The target is the glutathione-dependent formaldehyde-activating enzyme from Roseovarius.

Target sequence: MIKGACLCGAVAFRLEGKARDILGCHCGQCRKQSGFYWAATSVADEGLVMERDDGLAWFQSSQMARRGFCKICGSGLFWKPEDAPRTVVAAASLEPGHGLKMTAHVFLEDKGDYYEIGDGLPQFARFSGGENA

Starting minibinder sequence: GRIFRRLERDFYEFFDEPFKSPEEFIRKAKKLVKKIWKQLKKNGLSDDAIEEIMAYFYQEIDRQLKKLFQ

Predicted complex (target, then binder):
């Protein structure tokens, strides 16, 4: 069980069940929402349990998915594809000690030009196990 | 592999069809991605592997919608 929250605490949650390894996503939406690239895990929808949702708001970022954020402090927290059984969760929103690690970078075909990646992790143009960047 | 390449081919062939409106495109695209999800699951992929692959298809749908109707 892993706990998480937005910056101000108005959105708080816990992750139950298996959370996948963290991936660094370099797609344009992830970069605009986060200000960098966006490191995230995911759980089954049933494993995302809201403890407080006073600040939770959703932005329909595409026809197929929405992004959850705190309307009070601006923290970007979730990416939810509408027709999938999983929710993607910001790694930075998780309390320390969760044990998850970033294992790869994805969507590097859309990488920003304002940073370099030097951590030695695998880099994929689109999804992990696909075409390398 | 082989299942992904076939699904990707079918996905791009979908965009070769004429569409009357953005609403028709979106409705049909949603049906297509549900079919892709089911085929990936049937071929034994885990839900988290499917999540990554579907993110690619979702992004391509958004790009094609913009291309066809902007």
């Amino acid at each position: 069980m892993i706990k998480g929250a937005c910056l101000c605490g108005a959105v708080a949650f816990r992750l139950e069940g298996k959370a996948r390894d963290i991936l660094g996503c370099h797609c344009g939406q992830c970069r605009k929402q986060s200000g960098f690239y966006w490191a995230a895990t995911s759980v089954a929808d049933e494993g995302l349990v809201m403890e407080r949702d006073d600040g939770l708001a959703w932005f329909q970022s595409s026809q197929m998915a929405r992004r959850g954020f705190c309307k009070i402090c601006g923290s970007g927290l979730f990416w939810k594809p509408e027709d999938a059984p999983r929710t993607v969760v910001a790694a930075a929103s998780l309390e320390p000690g969760h044990g998850l690690k970033m294992t790869a970078h994805v969507f590097l075909e859309d990488k920003g030009d304002y940073y370099e990646i030097g951590d030695g992790l695998p880099q994929f143009a689109r999804f992990s196990g696909g075409e390398n960047a | 592999g082989r299942i992904f390449r076939r699904l990707e081919r079918d996905f791009y062939e979908f965009f070769d069809e004429p569409f009357k409106s953005p609403e028709e495109f979106i409705r049909k695209a949603k049906k297509l991605v549900k079919k892709i999800w089911k085929q990936l699951k049937k071929n034994g992929l885990s839900d988290d592997a499917i999540e990554e692959i579907m993110a690619y298809f979702y992004q391509e749908i958004d790009r094609q919608l913009k291309k066809l109707f902007q």

All structures and outcomes here are computed predictions, with no experiment to confirm them.

If the E52N/A55W/Y58L/D62L candidate were made, would it be expected to lose grip on the target?

Yes, its predicted grip loosens greatly. The mutations replace binder residues that hydrogen-bond to the target's Ser128 and Ser62 and rest against its Met64, Trp79 and Phe107. Tryptophan may be too bulky at position 55, but the candidate cannot be placed reliably, so its new contacts are unknown.

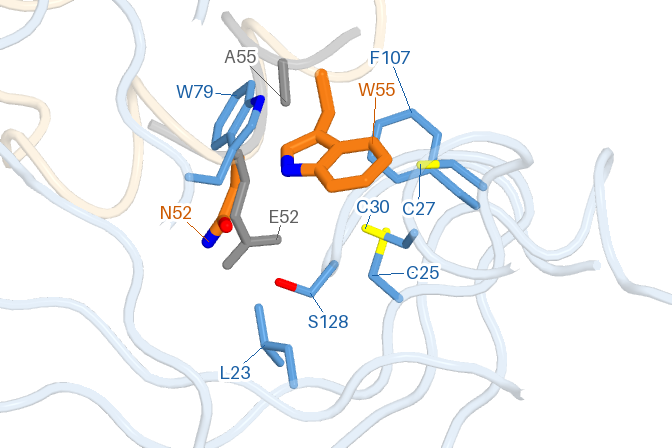
E52N and A55W are laid onto the starting pose near target Leu23, Trp79, Phe107 and Ser128, with old side chains gray, new ones orange and target residues blue. In every panel, a dashed line is a polar contact in that particular model; a bond that most other predictions lack is treated as absent in the text.

True or false: with F4M/E8Y/Y58F/Q59L, predicted binding falls below that of the starting design.

True, it is predicted to bind less well. Binder Leu59 reaches target Cys27 and Gln29, but target Arg126 loses its salt bridge with binder Glu8 and its hydrogen bond with binder Tyr56. Those polar losses may outweigh the added contact.

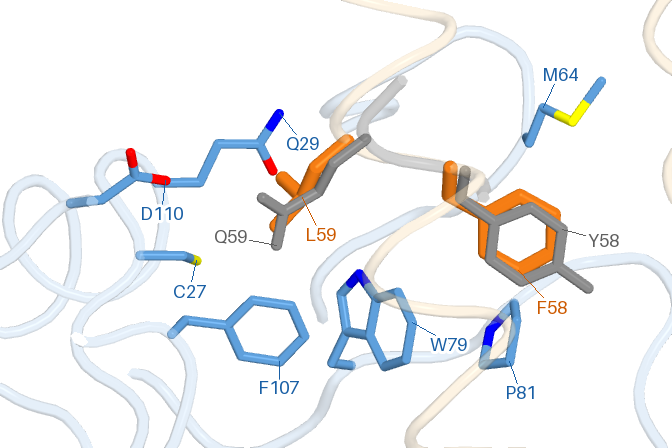
Y58F and Q59L are shown with target Cys27, Gln29, Met64, Trp79 and Phe107.

Does D47T/E52L hurt predicted binding?

Yes, it does. Binder Thr47 touches target Arg86 more fully than aspartate did. Binder Leu52 stays against target Leu23 and exchanges hydrogen bonds to Ser128 for contact with Phe127. Leucine's shape may fit poorly here, though either mutation could be responsible.

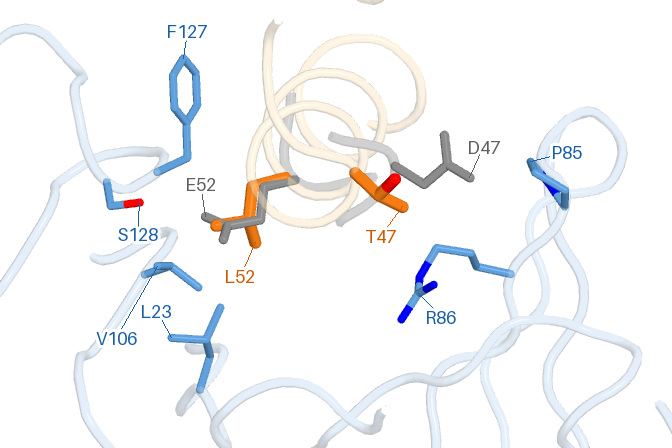
E52L and D47T appear beside target Leu23, Arg86, Phe127 and Ser128.

What's the predicted binding outcome of K34R/L65F?

An improvement, and both mutations carry forward. Binder Phe65 lies against target Gln63, which leucine only grazed, while binder Arg34 loses lysine's steady contact with target Asp83. The broad aromatic ring is a plausible source of the gain, but it is not tested alone.

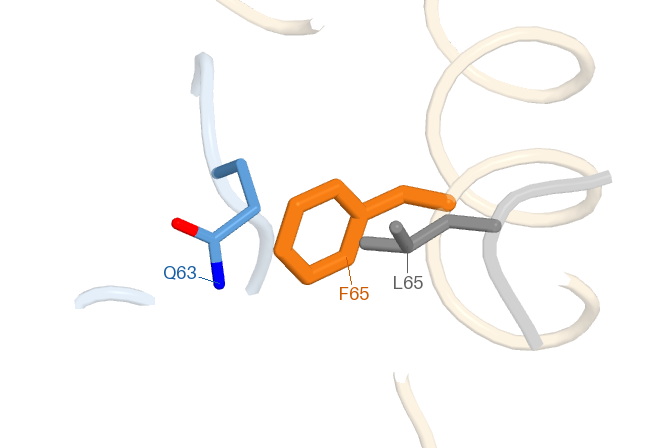
L65F is shown with target Gln63.

Suppose E8R/A55S were introduced into the best design so far. What would happen to its binding?

It would be expected to weaken. Binder Arg8 puts a positive charge beside target Arg126, turning a salt bridge into likely repulsion. The polar Ser55 loses alanine's contact with target Trp79, and binder Tyr56 loses its contact with target Phe107 and its hydrogen bond to Arg126.

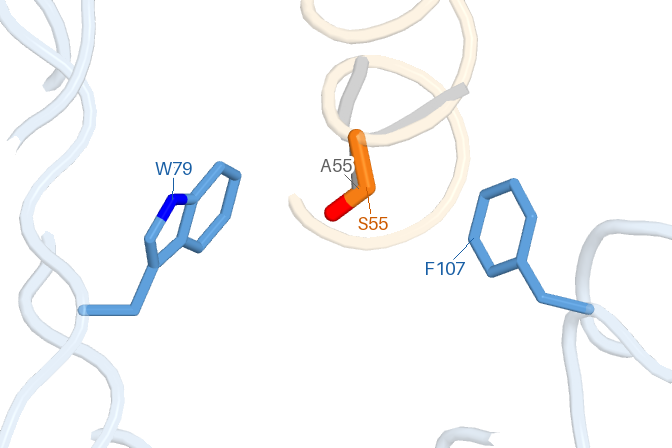
A55S is shown with target Trp79 and Phe107.

Would a Y58F/I61M candidate lose grip on the target in the prediction?

Yes, its modelled grip loosens. Binder Phe58 keeps the ring's contacts with target Met64, Trp79 and Pro81 but lacks tyrosine's hydrogen-bonding hydroxyl. Binder Met61 only brushes target Met64, where the branched isoleucine sat more closely. Either change could explain the decline.

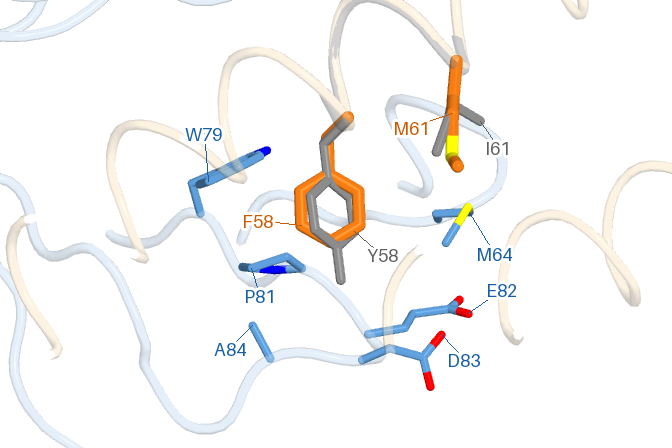
Y58F and I61M appear with target Met64, Trp79, Pro81 and Asp83.

True or false: with E51D/E52V, the binder is predicted to bind less well than the best design so far.

False; it is predicted to bind better, and both mutations are kept. The shorter binder Asp51 preserves the salt bridges to target Arg20 and Arg86 and the hydrogen bond to Ser42. Binder Val52 gives up hydrogen bonds to target Ser128 and meets Val106, Phe107 and Phe127, a nonpolar patch that may suit a compact hydrophobic side chain.

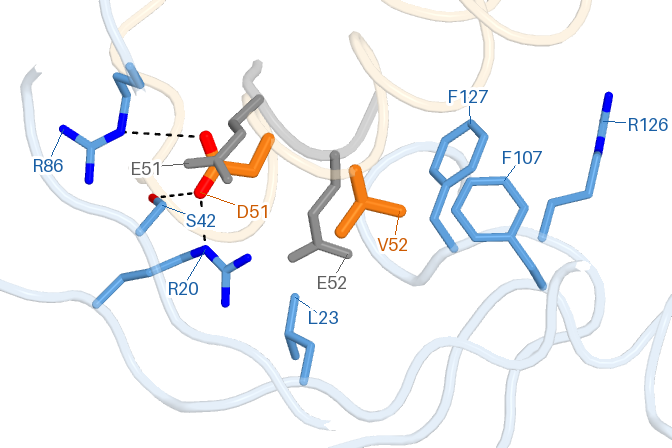
E52V and E51D are shown among target Arg20, Ser42, Arg86, Phe107 and Phe127.

Does D47E/A55M hurt the binder's modelled binding?

Yes, it hurts. Binder Glu47 retains the salt bridge to target Arg86, and Met55, like alanine, touches target Trp79 and Phe107. However, binder Val52 loses contact with target Val106 and Phe107, suggesting that in this design methionine competes with its neighbor for room.

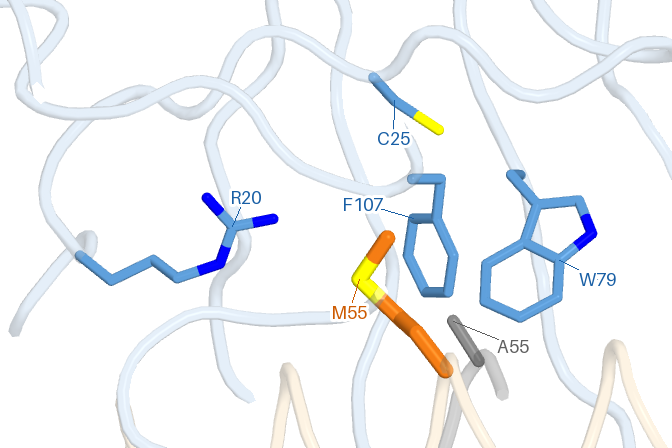
A55M appears with target Arg20, Cys25, Trp79 and Phe107.

What does I26V/Q59H do to predicted binding?

There is no meaningful shift, so the pair is set aside. Binder His59 keeps target Phe107, reaches Cys27 and hydrogen-bonds to Asp110, while the smaller binder Val26 loses target Met64. Gains and losses may cancel.

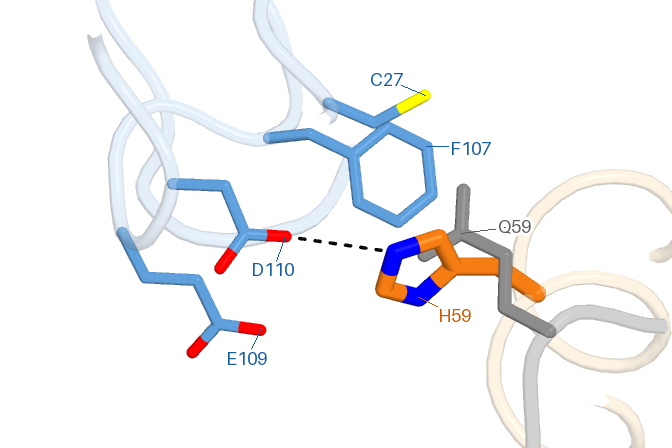
Q59H is shown with target Cys27, Phe107, Glu109 and Asp110.

Suppose the binder carried L45V/D51E. How would its binding respond?

It is predicted to weaken. Binder position 45 has no stable target contact before or after, and Glu51 keeps aspartate's partners, target Arg20, Ser42 and Arg86. Farther away, binder Ile26 and Ala29 lose target Met64. The longer acid may shift the binder, but the local contacts do not explain the result.

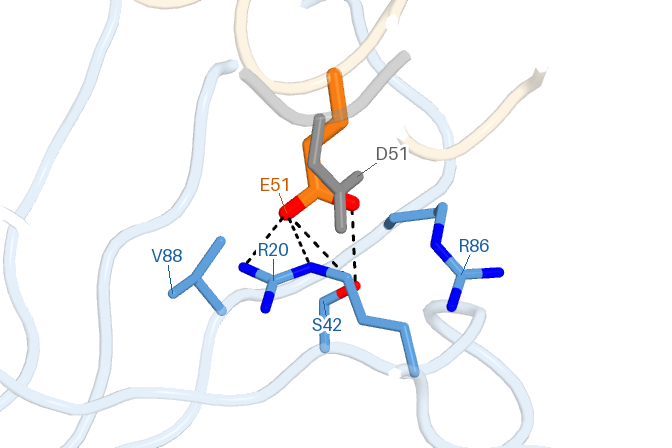
D51E appears with target Arg20, Ser42, Arg86 and Val88.

If G1L/W37I were made, would the binder's predicted grip slip?

No, it stays about the same, and neither mutation is kept. Binder Leu1 makes fuller contact with target Gly129, and Ile37 touches target Ala84 where tryptophan touched Pro85. This suggests that a large ring is dispensable at position 37.

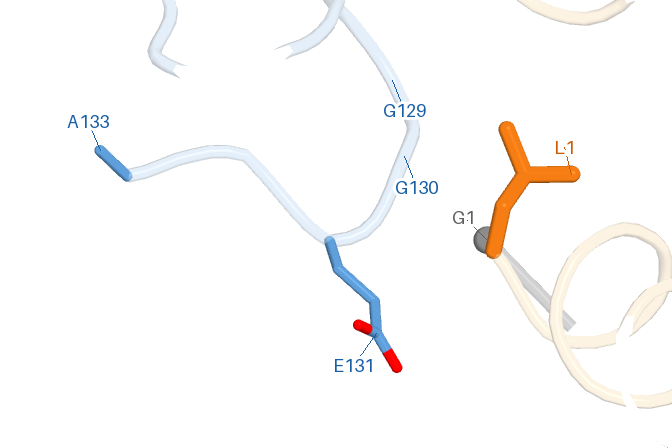
G1L is shown with target Gly129, Gly130, Glu131 and Ala133.

True or false: I26V/W37Q leaves predicted binding below that of the best design so far.

False; it is predicted to bind about as well, and the design is left unchanged. Binder Gln37 keeps target Pro85, adds Ala84 and hydrogen-bonds to the backbone of Asp83. Binder Val26 again loses target Met64, perhaps offsetting that gain.

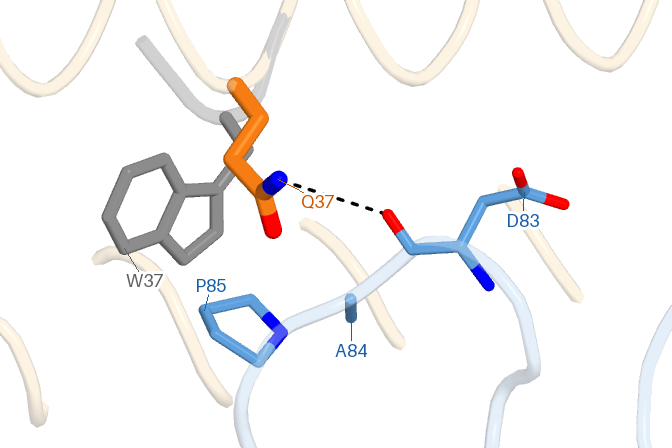
W37Q appears beside target Asp83, Ala84 and Pro85.

Does A29V/A55V/Y58F/F65H harm computed binding?

Yes, severely. All the mutated positions still touch their target partners, but Phe58 cannot make binder Tyr58's hydrogen bond to the backbone of target Asp83, and binder Ile26 loses target Met64. The branched valines may also crowd spaces that fitted alanine. No single mutation can be blamed.

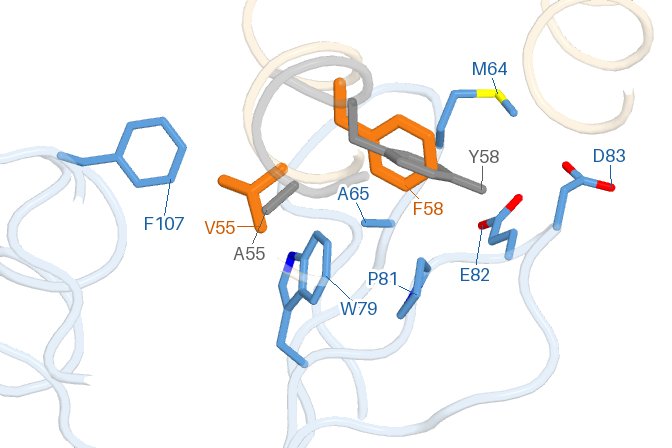
Y58F and A55V are shown with target Met64, Trp79, Pro81, Asp83 and Phe107.

What's the predicted effect of I26V/W37Q/A55M/Q59H on binding?

An improvement, and all four mutations carry forward. Binder Gln37 gains a hydrogen bond to the backbone of target Asp83, His59 adds target Cys27, and Val26 keeps only target Gln63. Binder Met55 skims a wider patch than alanine did, including target Trp79 and Phe107. Binder Asp48 gains salt bridges to target Lys18 and Arg86, while binder Glu8 and Asp47 lose theirs. These mutations appeared earlier in neutral or weaker candidates, so the benefit seems to depend on the combination.

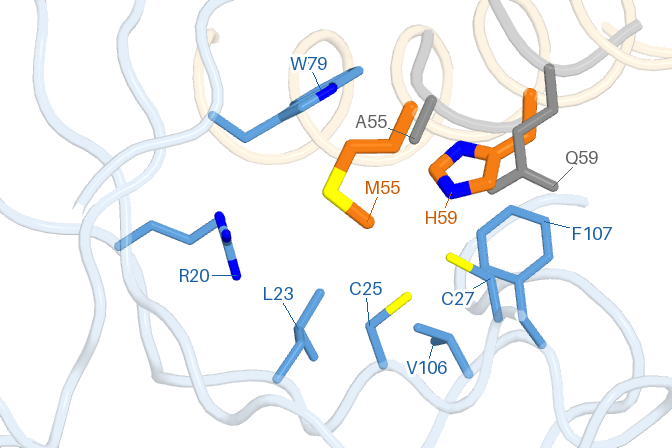
A55M and Q59H appear among target Leu23, Cys27, Trp79, Val106 and Phe107.

Suppose F15K/D47E were added. What would become of binding?

Little change is predicted, and neither mutation is kept. Binder position 15 has no lasting target contact with either side chain, and either acid at 47 now only grazes target Arg86, which probably explains the indifference.

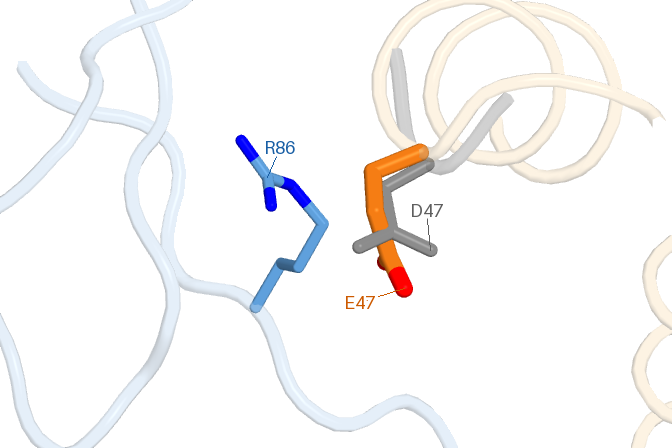
D47E is shown with target Arg86.

Would an A29I/D48Q candidate be expected to lose grip on the target?

Yes, its predicted grip loosens. Binder Ile29 still touches target Met64, but the neutral Gln48 loses the salt bridges to target Lys18 and Arg86, and binder Asp51 also loses its bridge to Arg86. The missing charge is a likely cause, though added bulk at 29 may contribute.

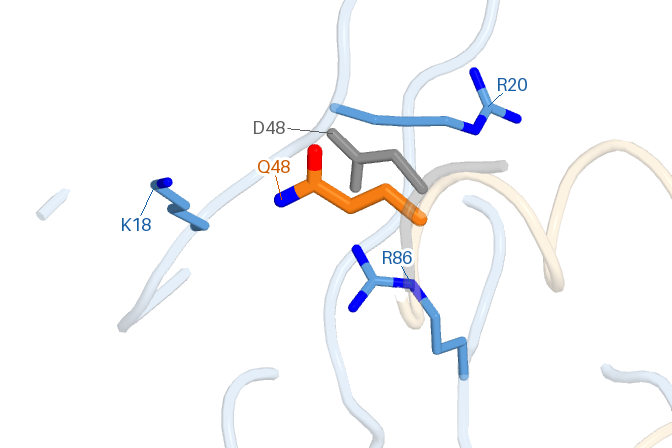
D48Q appears with target Lys18, Arg20 and Arg86.

Which design comes out best overall?

It carries I26V/K34R/W37Q/E51D/E52V/A55M/Q59H/L65F and is predicted to bind far better than the starting design.

Its sequence: GRIFRRLERDFYEFFDEPFKSPEEFVRKAKKLVRKIQKQLKKNGLSDDAIDVIMMYFYHEIDRQFKKLFQ

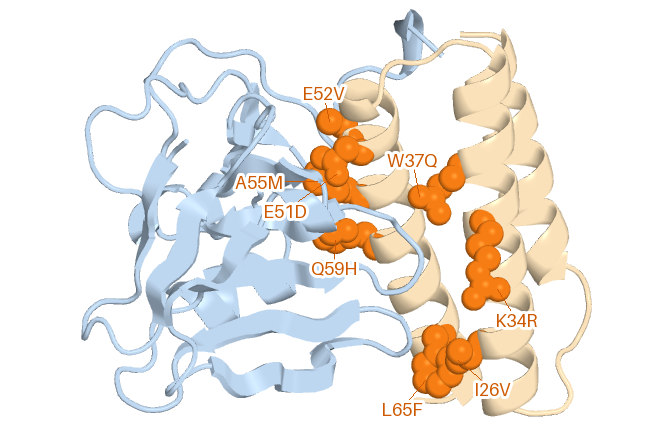
The whole final complex shows the target in pale blue and the binder in pale orange, with side chains that differ from the start as orange spheres.

What does this target want from a binder?

The predictions favor aspartates at binder positions 48 and 51, facing the target's basic Lys18, Arg20 and Arg86. They also favor a compact valine at 52, which joins binder Phe4, Ile53 and Tyr56 around target Phe127. Binder Ala29, Val33, Tyr58 and Ile61 give target Met64 nonpolar surroundings, with Tyr58 also covering target Trp79 and Pro81 and hydrogen-bonding to the Asp83 backbone. Phenylalanine at 65 appears to suit target Gln63, while binder Val26, Gln37, Met55 and His59 are favored as a set.

The predictions argue against neutralizing binder Asp48, removing the Tyr58 hydroxyl or placing a positive charge beside target Arg126. Binder position 55 needs care: candidates with serine, valine or tryptophan there fare worse, and methionine's outcome varies with its company. Because every candidate combines mutations, each preference for an individual position remains an inference.